# Fitting a nanobody to a bacterial YceI-like protein

An exposed β-sheet poses an awkward chemical problem. Its backbone edges and polar side chains are already well served by water, and a binder has to repay the cost of displacing that water. Here a 119-residue nanobody faced the strands and neighbouring loops of a bacterial lipid/polyisoprenoid-binding YceI-like domain-containing protein.

Target sequence: MHIRHLTVAAVFAALALASCDKPAEPGPSATGGTEAPATPAPGFAHAMTSDMSGYYMPVGDVAVGKWRLNHLFVGQSTDFQSWEGGSRSATFAPVMLQFDDATSPMVETELGETRSVTARVLPTSYAVSDTAVAFSGQSAELGRVTFEGRLDPGALATAKRNLGGDGVVMTGRLRVGDQTVEGVRMTWWMGD

Starting nanobody: EVQLLESGGGEVQPGGSLRLSCAASGFTFRLLFMSWYRQAPGKQREWVSHIDSEGKTAYAESVKGRFTISRDNAKNTLYLQMSSLRAEDTAVYYCARVELDDDSISVVWGQGTLVTVKP

Every structure and binding outcome was computed, and none was measured. Each design was compared with the incumbent, the best one so far. Numbering runs sequentially along each chain, without an antibody scheme.

## I105N

The I105N variant was predicted to bind far less tightly than the starting nanobody. In CDR3, Ile105 had rested against target Ser125, Tyr126, Ala134, Phe135 and Ser136, whereas the asparagine variant could not be placed reliably. A polar amide probably gained too little here to justify shedding its water.

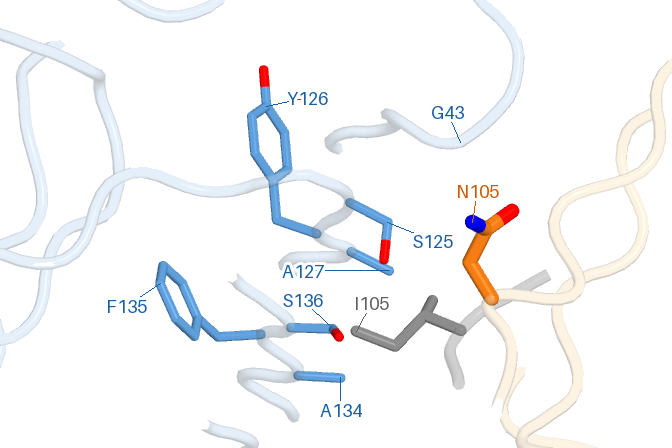
I105N overlaid on the earlier pose, with the old side chain gray, the new one orange and target residues, including Tyr126 and Ala134, blue. These views use one predicted model apiece and draw its polar contacts as dashes; the text goes by what most predictions agree on, which may be fewer bonds.

## F33L

For predicted binding, F33L was severely detrimental. The CDR1 ring had covered target Ala47, Ala127 and Ser129, and leucine left the docking uncertain. These small residues plausibly formed a shallow platform better suited to a flat aromatic face.

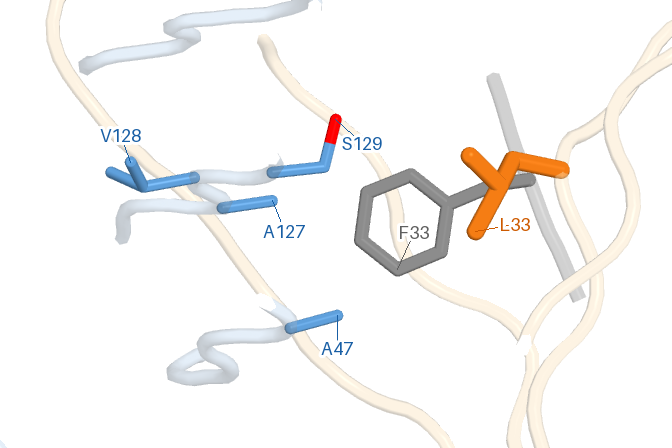
F33L on the earlier pose, beside target Ala47, Ala127 and Ser129.

## L100I

The computed call on L100I was an improvement, making it the incumbent. Both isomers lay against target Glu148 from CDR3, while binder Ile105 lost its packing with target Ser125 and Tyr126. The contacts did not explain the gain.

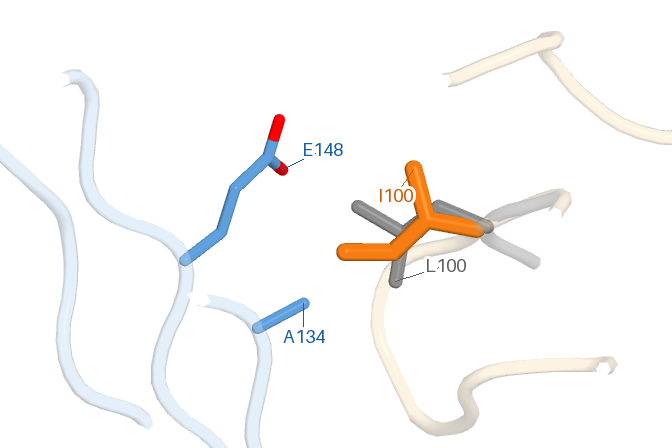
L100I with target Ala134 and Glu148.

## F33Q

F33Q was flagged as much looser than the incumbent in the prediction. Glutamine replaced the ring over target Ala47, Ala127 and Ser129, and no dependable complex emerged. As with leucine, the loss of a broad aromatic surface was a likely cause.

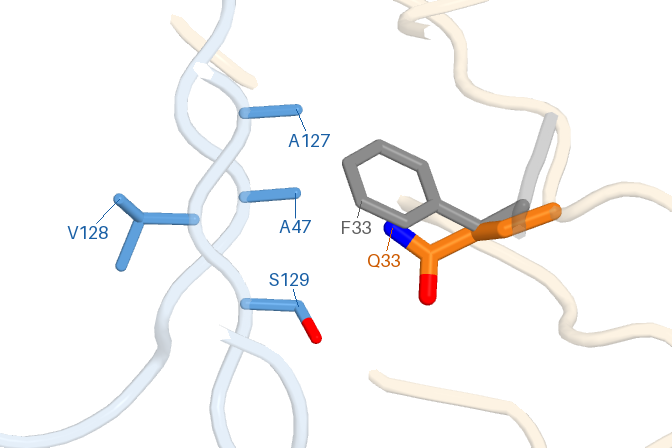
F33Q on the earlier pose, near target Ala47, Ala127 and Ser129.

## S35Y

The S35Y complex was modelled as far weaker than the incumbent's. Binder Ser35 had only grazed target Ala47, and with tyrosine the nanobody found no convincing position. There was probably too little room for a ring.

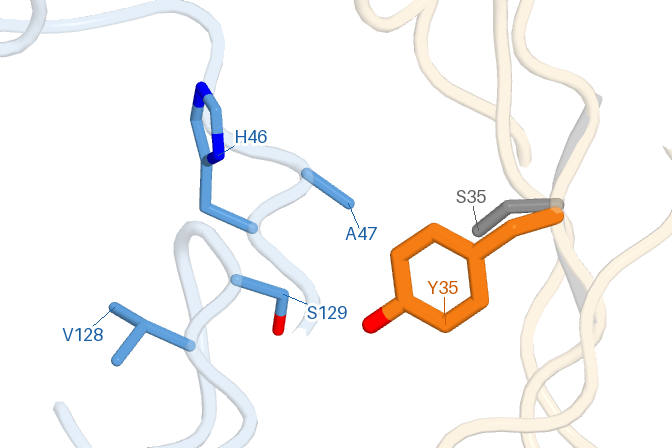
S35Y on the earlier pose, with target His46, Ala47 and Val128.

## S104D/V107I

S104D/V107I benefited predicted binding, and both mutations joined L100I in the incumbent. Binder Ser104 had brushed target Thr146, whereas Asp104 formed a salt bridge with target Arg144. Binder Ile107 kept valine's packing against target Gly43, Phe44 and Ala45, although the backbone hydrogen bond to Gly43 disappeared.

Nearby, binder Asp103 gained a salt bridge to target Arg173, binder Ile105 traded target Ser136 for Ser125 and Tyr126, and binder Ile100 left target Glu148. Better charge pairing or fuller packing could have helped, but neither mutation was tested alone.

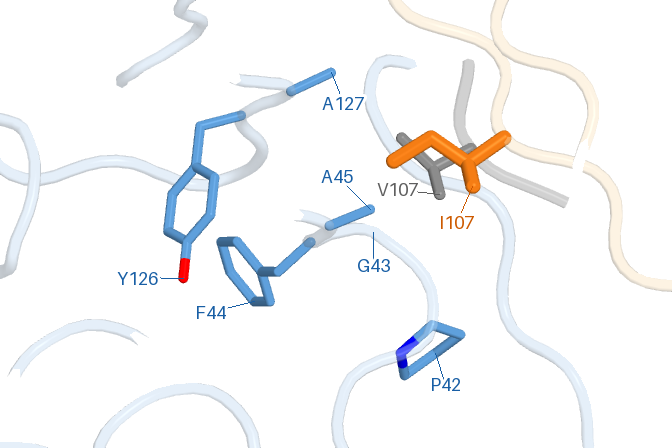
V107I beside target Gly43, Phe44 and Ala45.

## I107L

For I107L, the computed call was weakened binding. Leucine met the same target Gly43, Phe44 and Ala45, but the nanobody shifted and its framework Tyr37 stopped packing against target His46. Valine and isoleucine both branch at the β-carbon, a shape that may have seated this segment better.

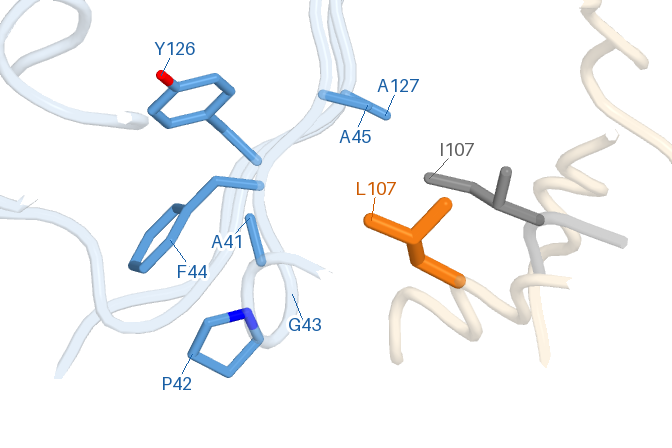
I107L against target Gly43, Phe44 and Ala45.

## I105W

I105W was predicted to be much looser than the incumbent. Isoleucine's fit against target Ser125, Tyr126, Ala134 and Phe135 gave way to an unreliable complex. Asparagine had seemed too polar for this spot, and tryptophan was probably too large.

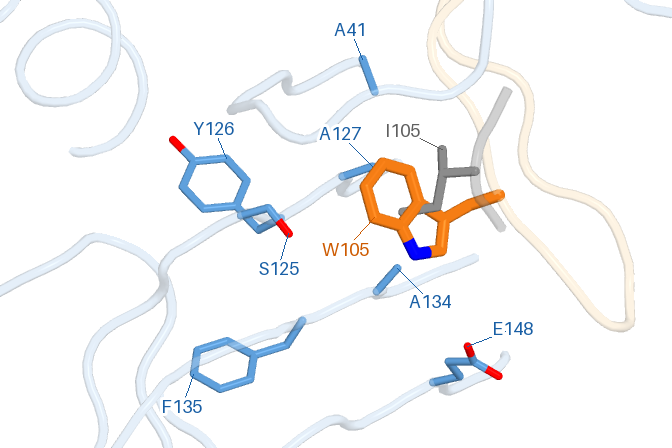
I105W among target Ser125, Tyr126, Ala134 and Phe135.

## I105V

The I105V variant was expected to bind about as tightly as the incumbent, which kept Ile105. Valine still touched target Tyr126, Ala134 and Phe135, and a backbone hydrogen bond replaced the packing on target Ser125.

The nanobody moved, with mixed effects: for example, its Ile100 regained target Glu148, while its Asp103 lost target Thr146 and Arg173. A compact, β-branched hydrophobic residue appeared sufficient at position 105.

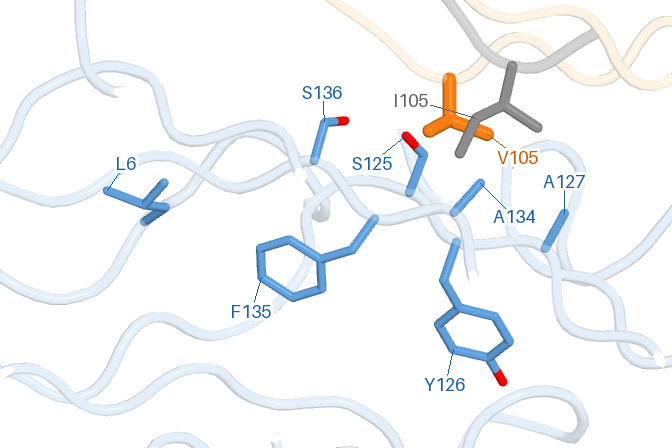
I105V with target Ser125, Tyr126, Ala134 and Phe135.

## H50R

H50R was highly detrimental to modelled binding. In CDR2, His50 had leaned on target Ala47 and hydrogen-bonded to its backbone. Arginine yielded no trustworthy arrangement, perhaps because its long, charged side chain could not reproduce that close fit.

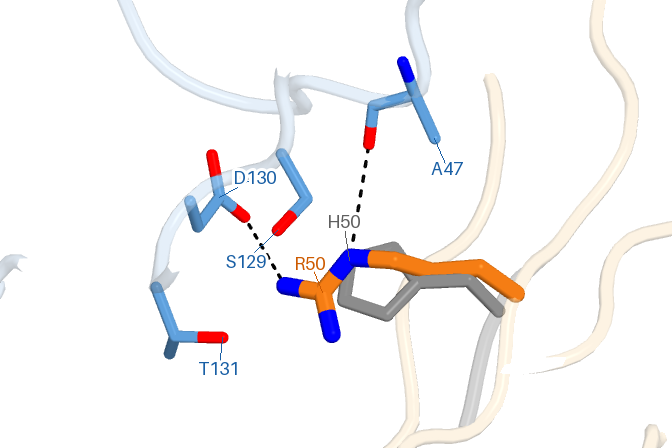
H50R near target Ala47, Ser129, Asp130 and Thr131.

## F33M/H50R

The prediction for F33M/H50R was greatly weakened binding. The pair removed the phenyl ring over target Ala47, Ala127, Val128 and Ser129, along with histidine's bond to the Ala47 backbone, and the docking became uncertain. H50R had been very damaging alone, so methionine's share remained unknown.

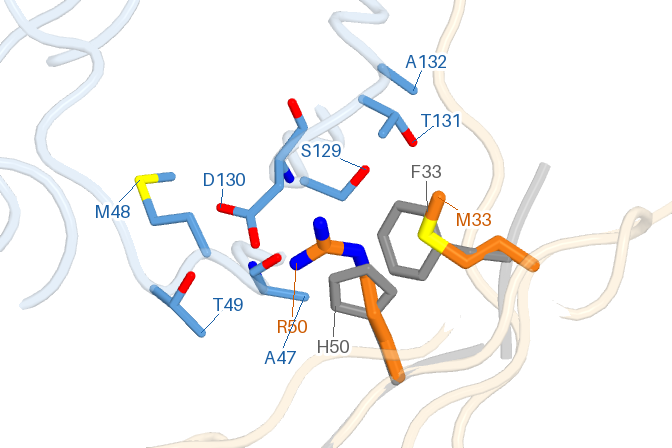
F33M/H50R on the earlier pose, near target Ala47, Ser129 and Asp130.

## D52E

D52E was flagged as tighter in the prediction and was carried forward. In CDR2, Asp52 had scarcely reached target Thr131. Glu52 lay against that threonine and hydrogen-bonded to target Ser129 and Thr131, as well as to the backbone of Asp130 and Thr131. Binder His50 also gained a hydrogen bond to target Asp130, and binder Asp102 a salt bridge to target Arg175.

One extra methylene apparently brought the carboxylate within reach of the loop's donors, outweighing its closeness to the negative charge of target Asp130.

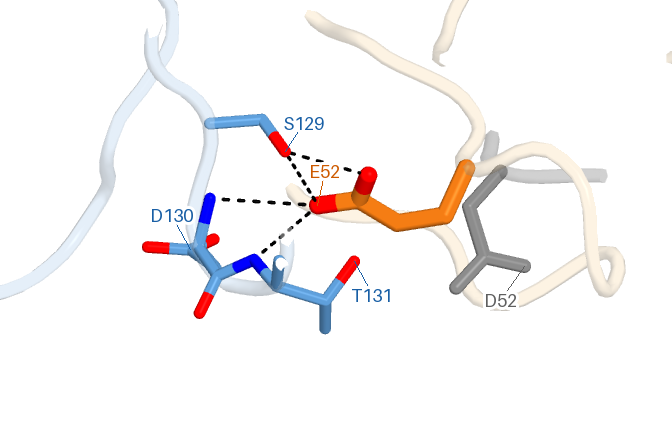
D52E beside target Ser129, Asp130 and Thr131.

## I107E

The I107E complex was computed to be far weaker than the incumbent's. Isoleucine had covered target Gly43, Phe44 and Ala45, but the glutamate variant had no well-defined placement. Burying a carboxylate against these uncharged residues was probably costly.

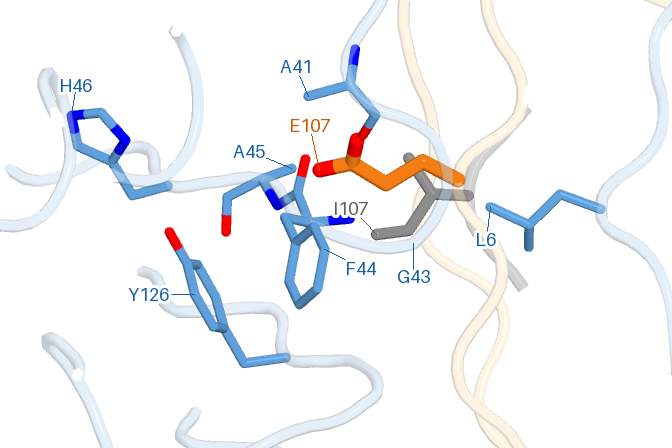
I107E on the earlier pose, by target Gly43, Phe44 and Ala45.

## E52T

As far as predicted binding went, E52T was very harmful. Glutamate's network with target Ser129, Asp130 and Thr131 was removed, and no credible docking remained. Threonine is shorter, but so was the tolerated aspartate, suggesting that the lost carboxylate or added branching also mattered.

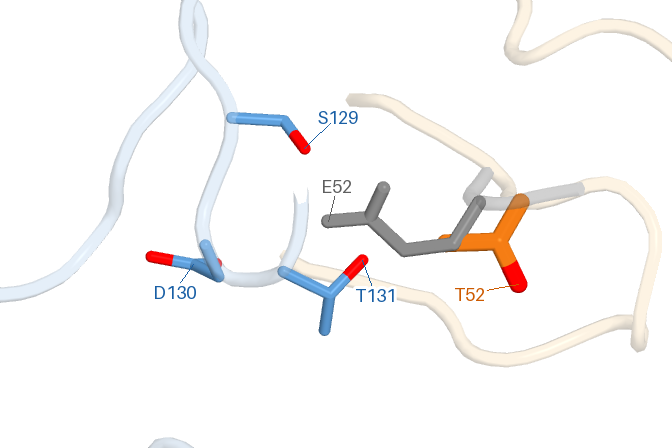
E52T on the earlier pose, with target Ser129, Asp130 and Thr131.

## R30M

The computed call on R30M was a large weakening. In CDR1, Arg30 had formed a salt bridge with target Glu148, whereas methionine merely skimmed target Arg150. The nanobody shifted, bringing its Asp103 near the like charge of Glu148 and losing hydrogen bonds to target Gln81, Asp130 and Arg144. The ion pair may have helped orient the whole binder.

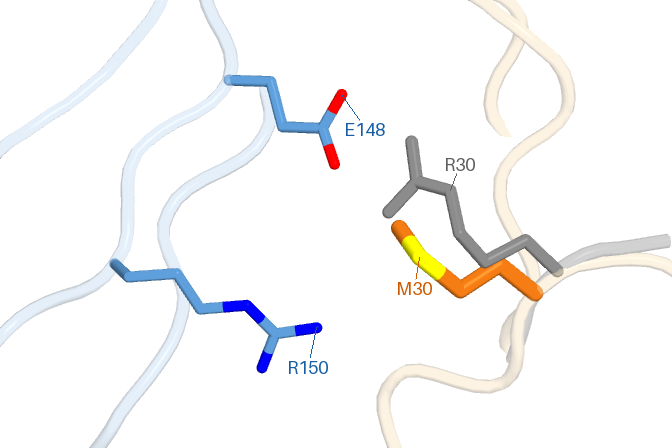
R30M with target Glu148 and Arg150.

## D101F

D101F was about level with the incumbent in predicted binding and was not adopted. Neither side chain at this CDR3 position made lasting contact with the target, which may explain the tolerance. The pose did move, and binder Asp103 lost its backbone hydrogen bond to target Arg144.

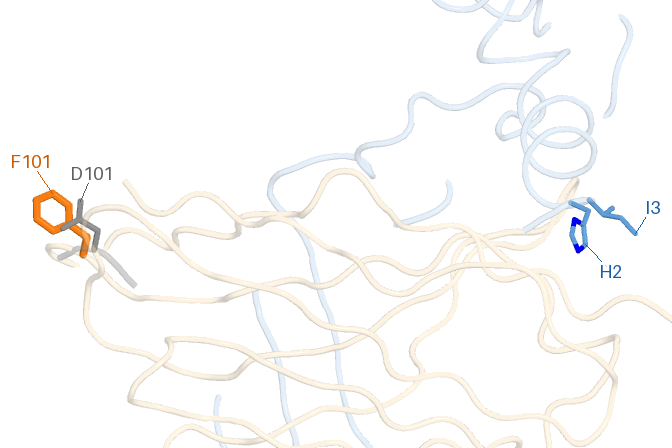
D101F with target His2 and Ile3.

## F29E

The F29E variant was predicted to bind far less tightly than the incumbent. Neither residue steadily touched the target, yet binder His50 and Glu52 lost their hydrogen bonds to target Asp130. This phenylalanine commonly tucks into a nanobody's core beneath CDR1, so a charge may have disturbed the loops' support.

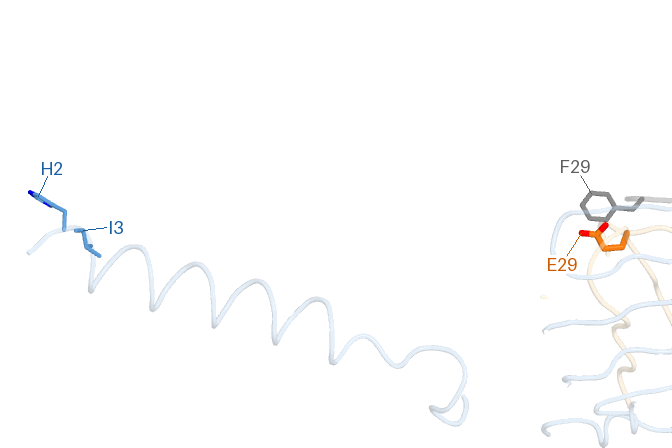
F29E with target His2 and Ile3.

## E54W

E54W was detrimental to modelled binding, and the incumbent stood. In CDR2, Glu54 had made only glancing contact with target Thr131 and Arg150. Tryptophan settled against Thr131, but the nanobody moved: its Glu52 lost the bonds to the target backbone at Asp130 and Thr131, and its His50 the bond to Asp130. The added packing apparently did not repay those losses.

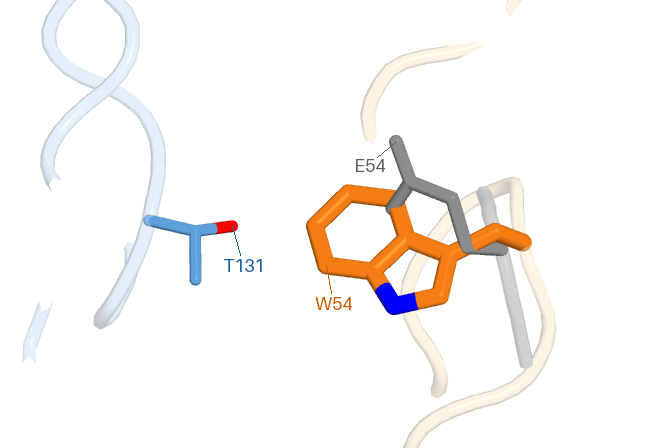
E54W beside target Thr131, with the old binder overlaid on the new pose.

## The resulting nanobody

The best design was L100I/S104D/V107I/D52E, predicted to bind far better than the start and modelled with a confident interface.

Final sequence: EVQLLESGGGEVQPGGSLRLSCAASGFTFRLLFMSWYRQAPGKQREWVSHIESEGKTAYAESVKGRFTISRDNAKNTLYLQMSSLRAEDTAVYYCARVEIDDDDISIVWGQGTLVTVKP

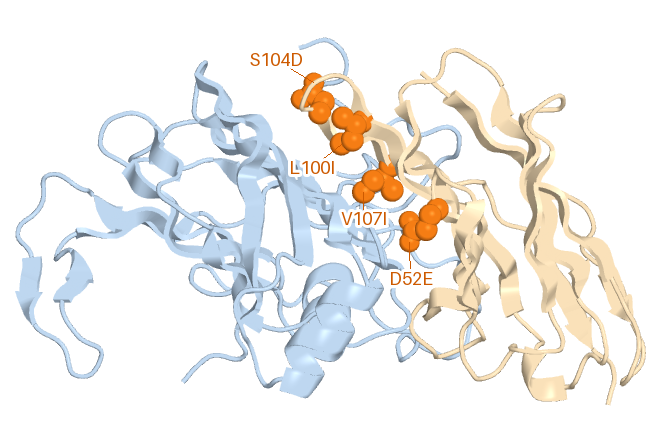
The final complex, with the target pale blue, the binder pale orange and the mutated side chains as orange spheres.

## What the target wanted

The predictions favored a closely fitted nonpolar centre: aromatic Phe33 over target Ala47 and Ala127, isoleucine or valine at binder position 105 against target Tyr126 and Ala134, and β-branched Ile107 along target Gly43 to Ala45. Isoleucine was also preferred to leucine at binder position 100.

Around that centre, they favored polar groups with suitable reach and charge. Binder His50 and Glu52 engaged the target's Ser129 to Thr131 stretch, binder Arg30 paired with target Glu148, and the CDR3 aspartates at 102 to 104 faced target Arg144, Arg173 and Arg175.

The predictions disfavored bulky rings at binder positions 35, 54 and 105, polar replacements at 33, 105 and 107, and leucine at 33 or 107. They also argued against arginine at 50, threonine at 52, removing the charge at 30, and putting a charge in place of Phe29, even though it made no steady contact with the target.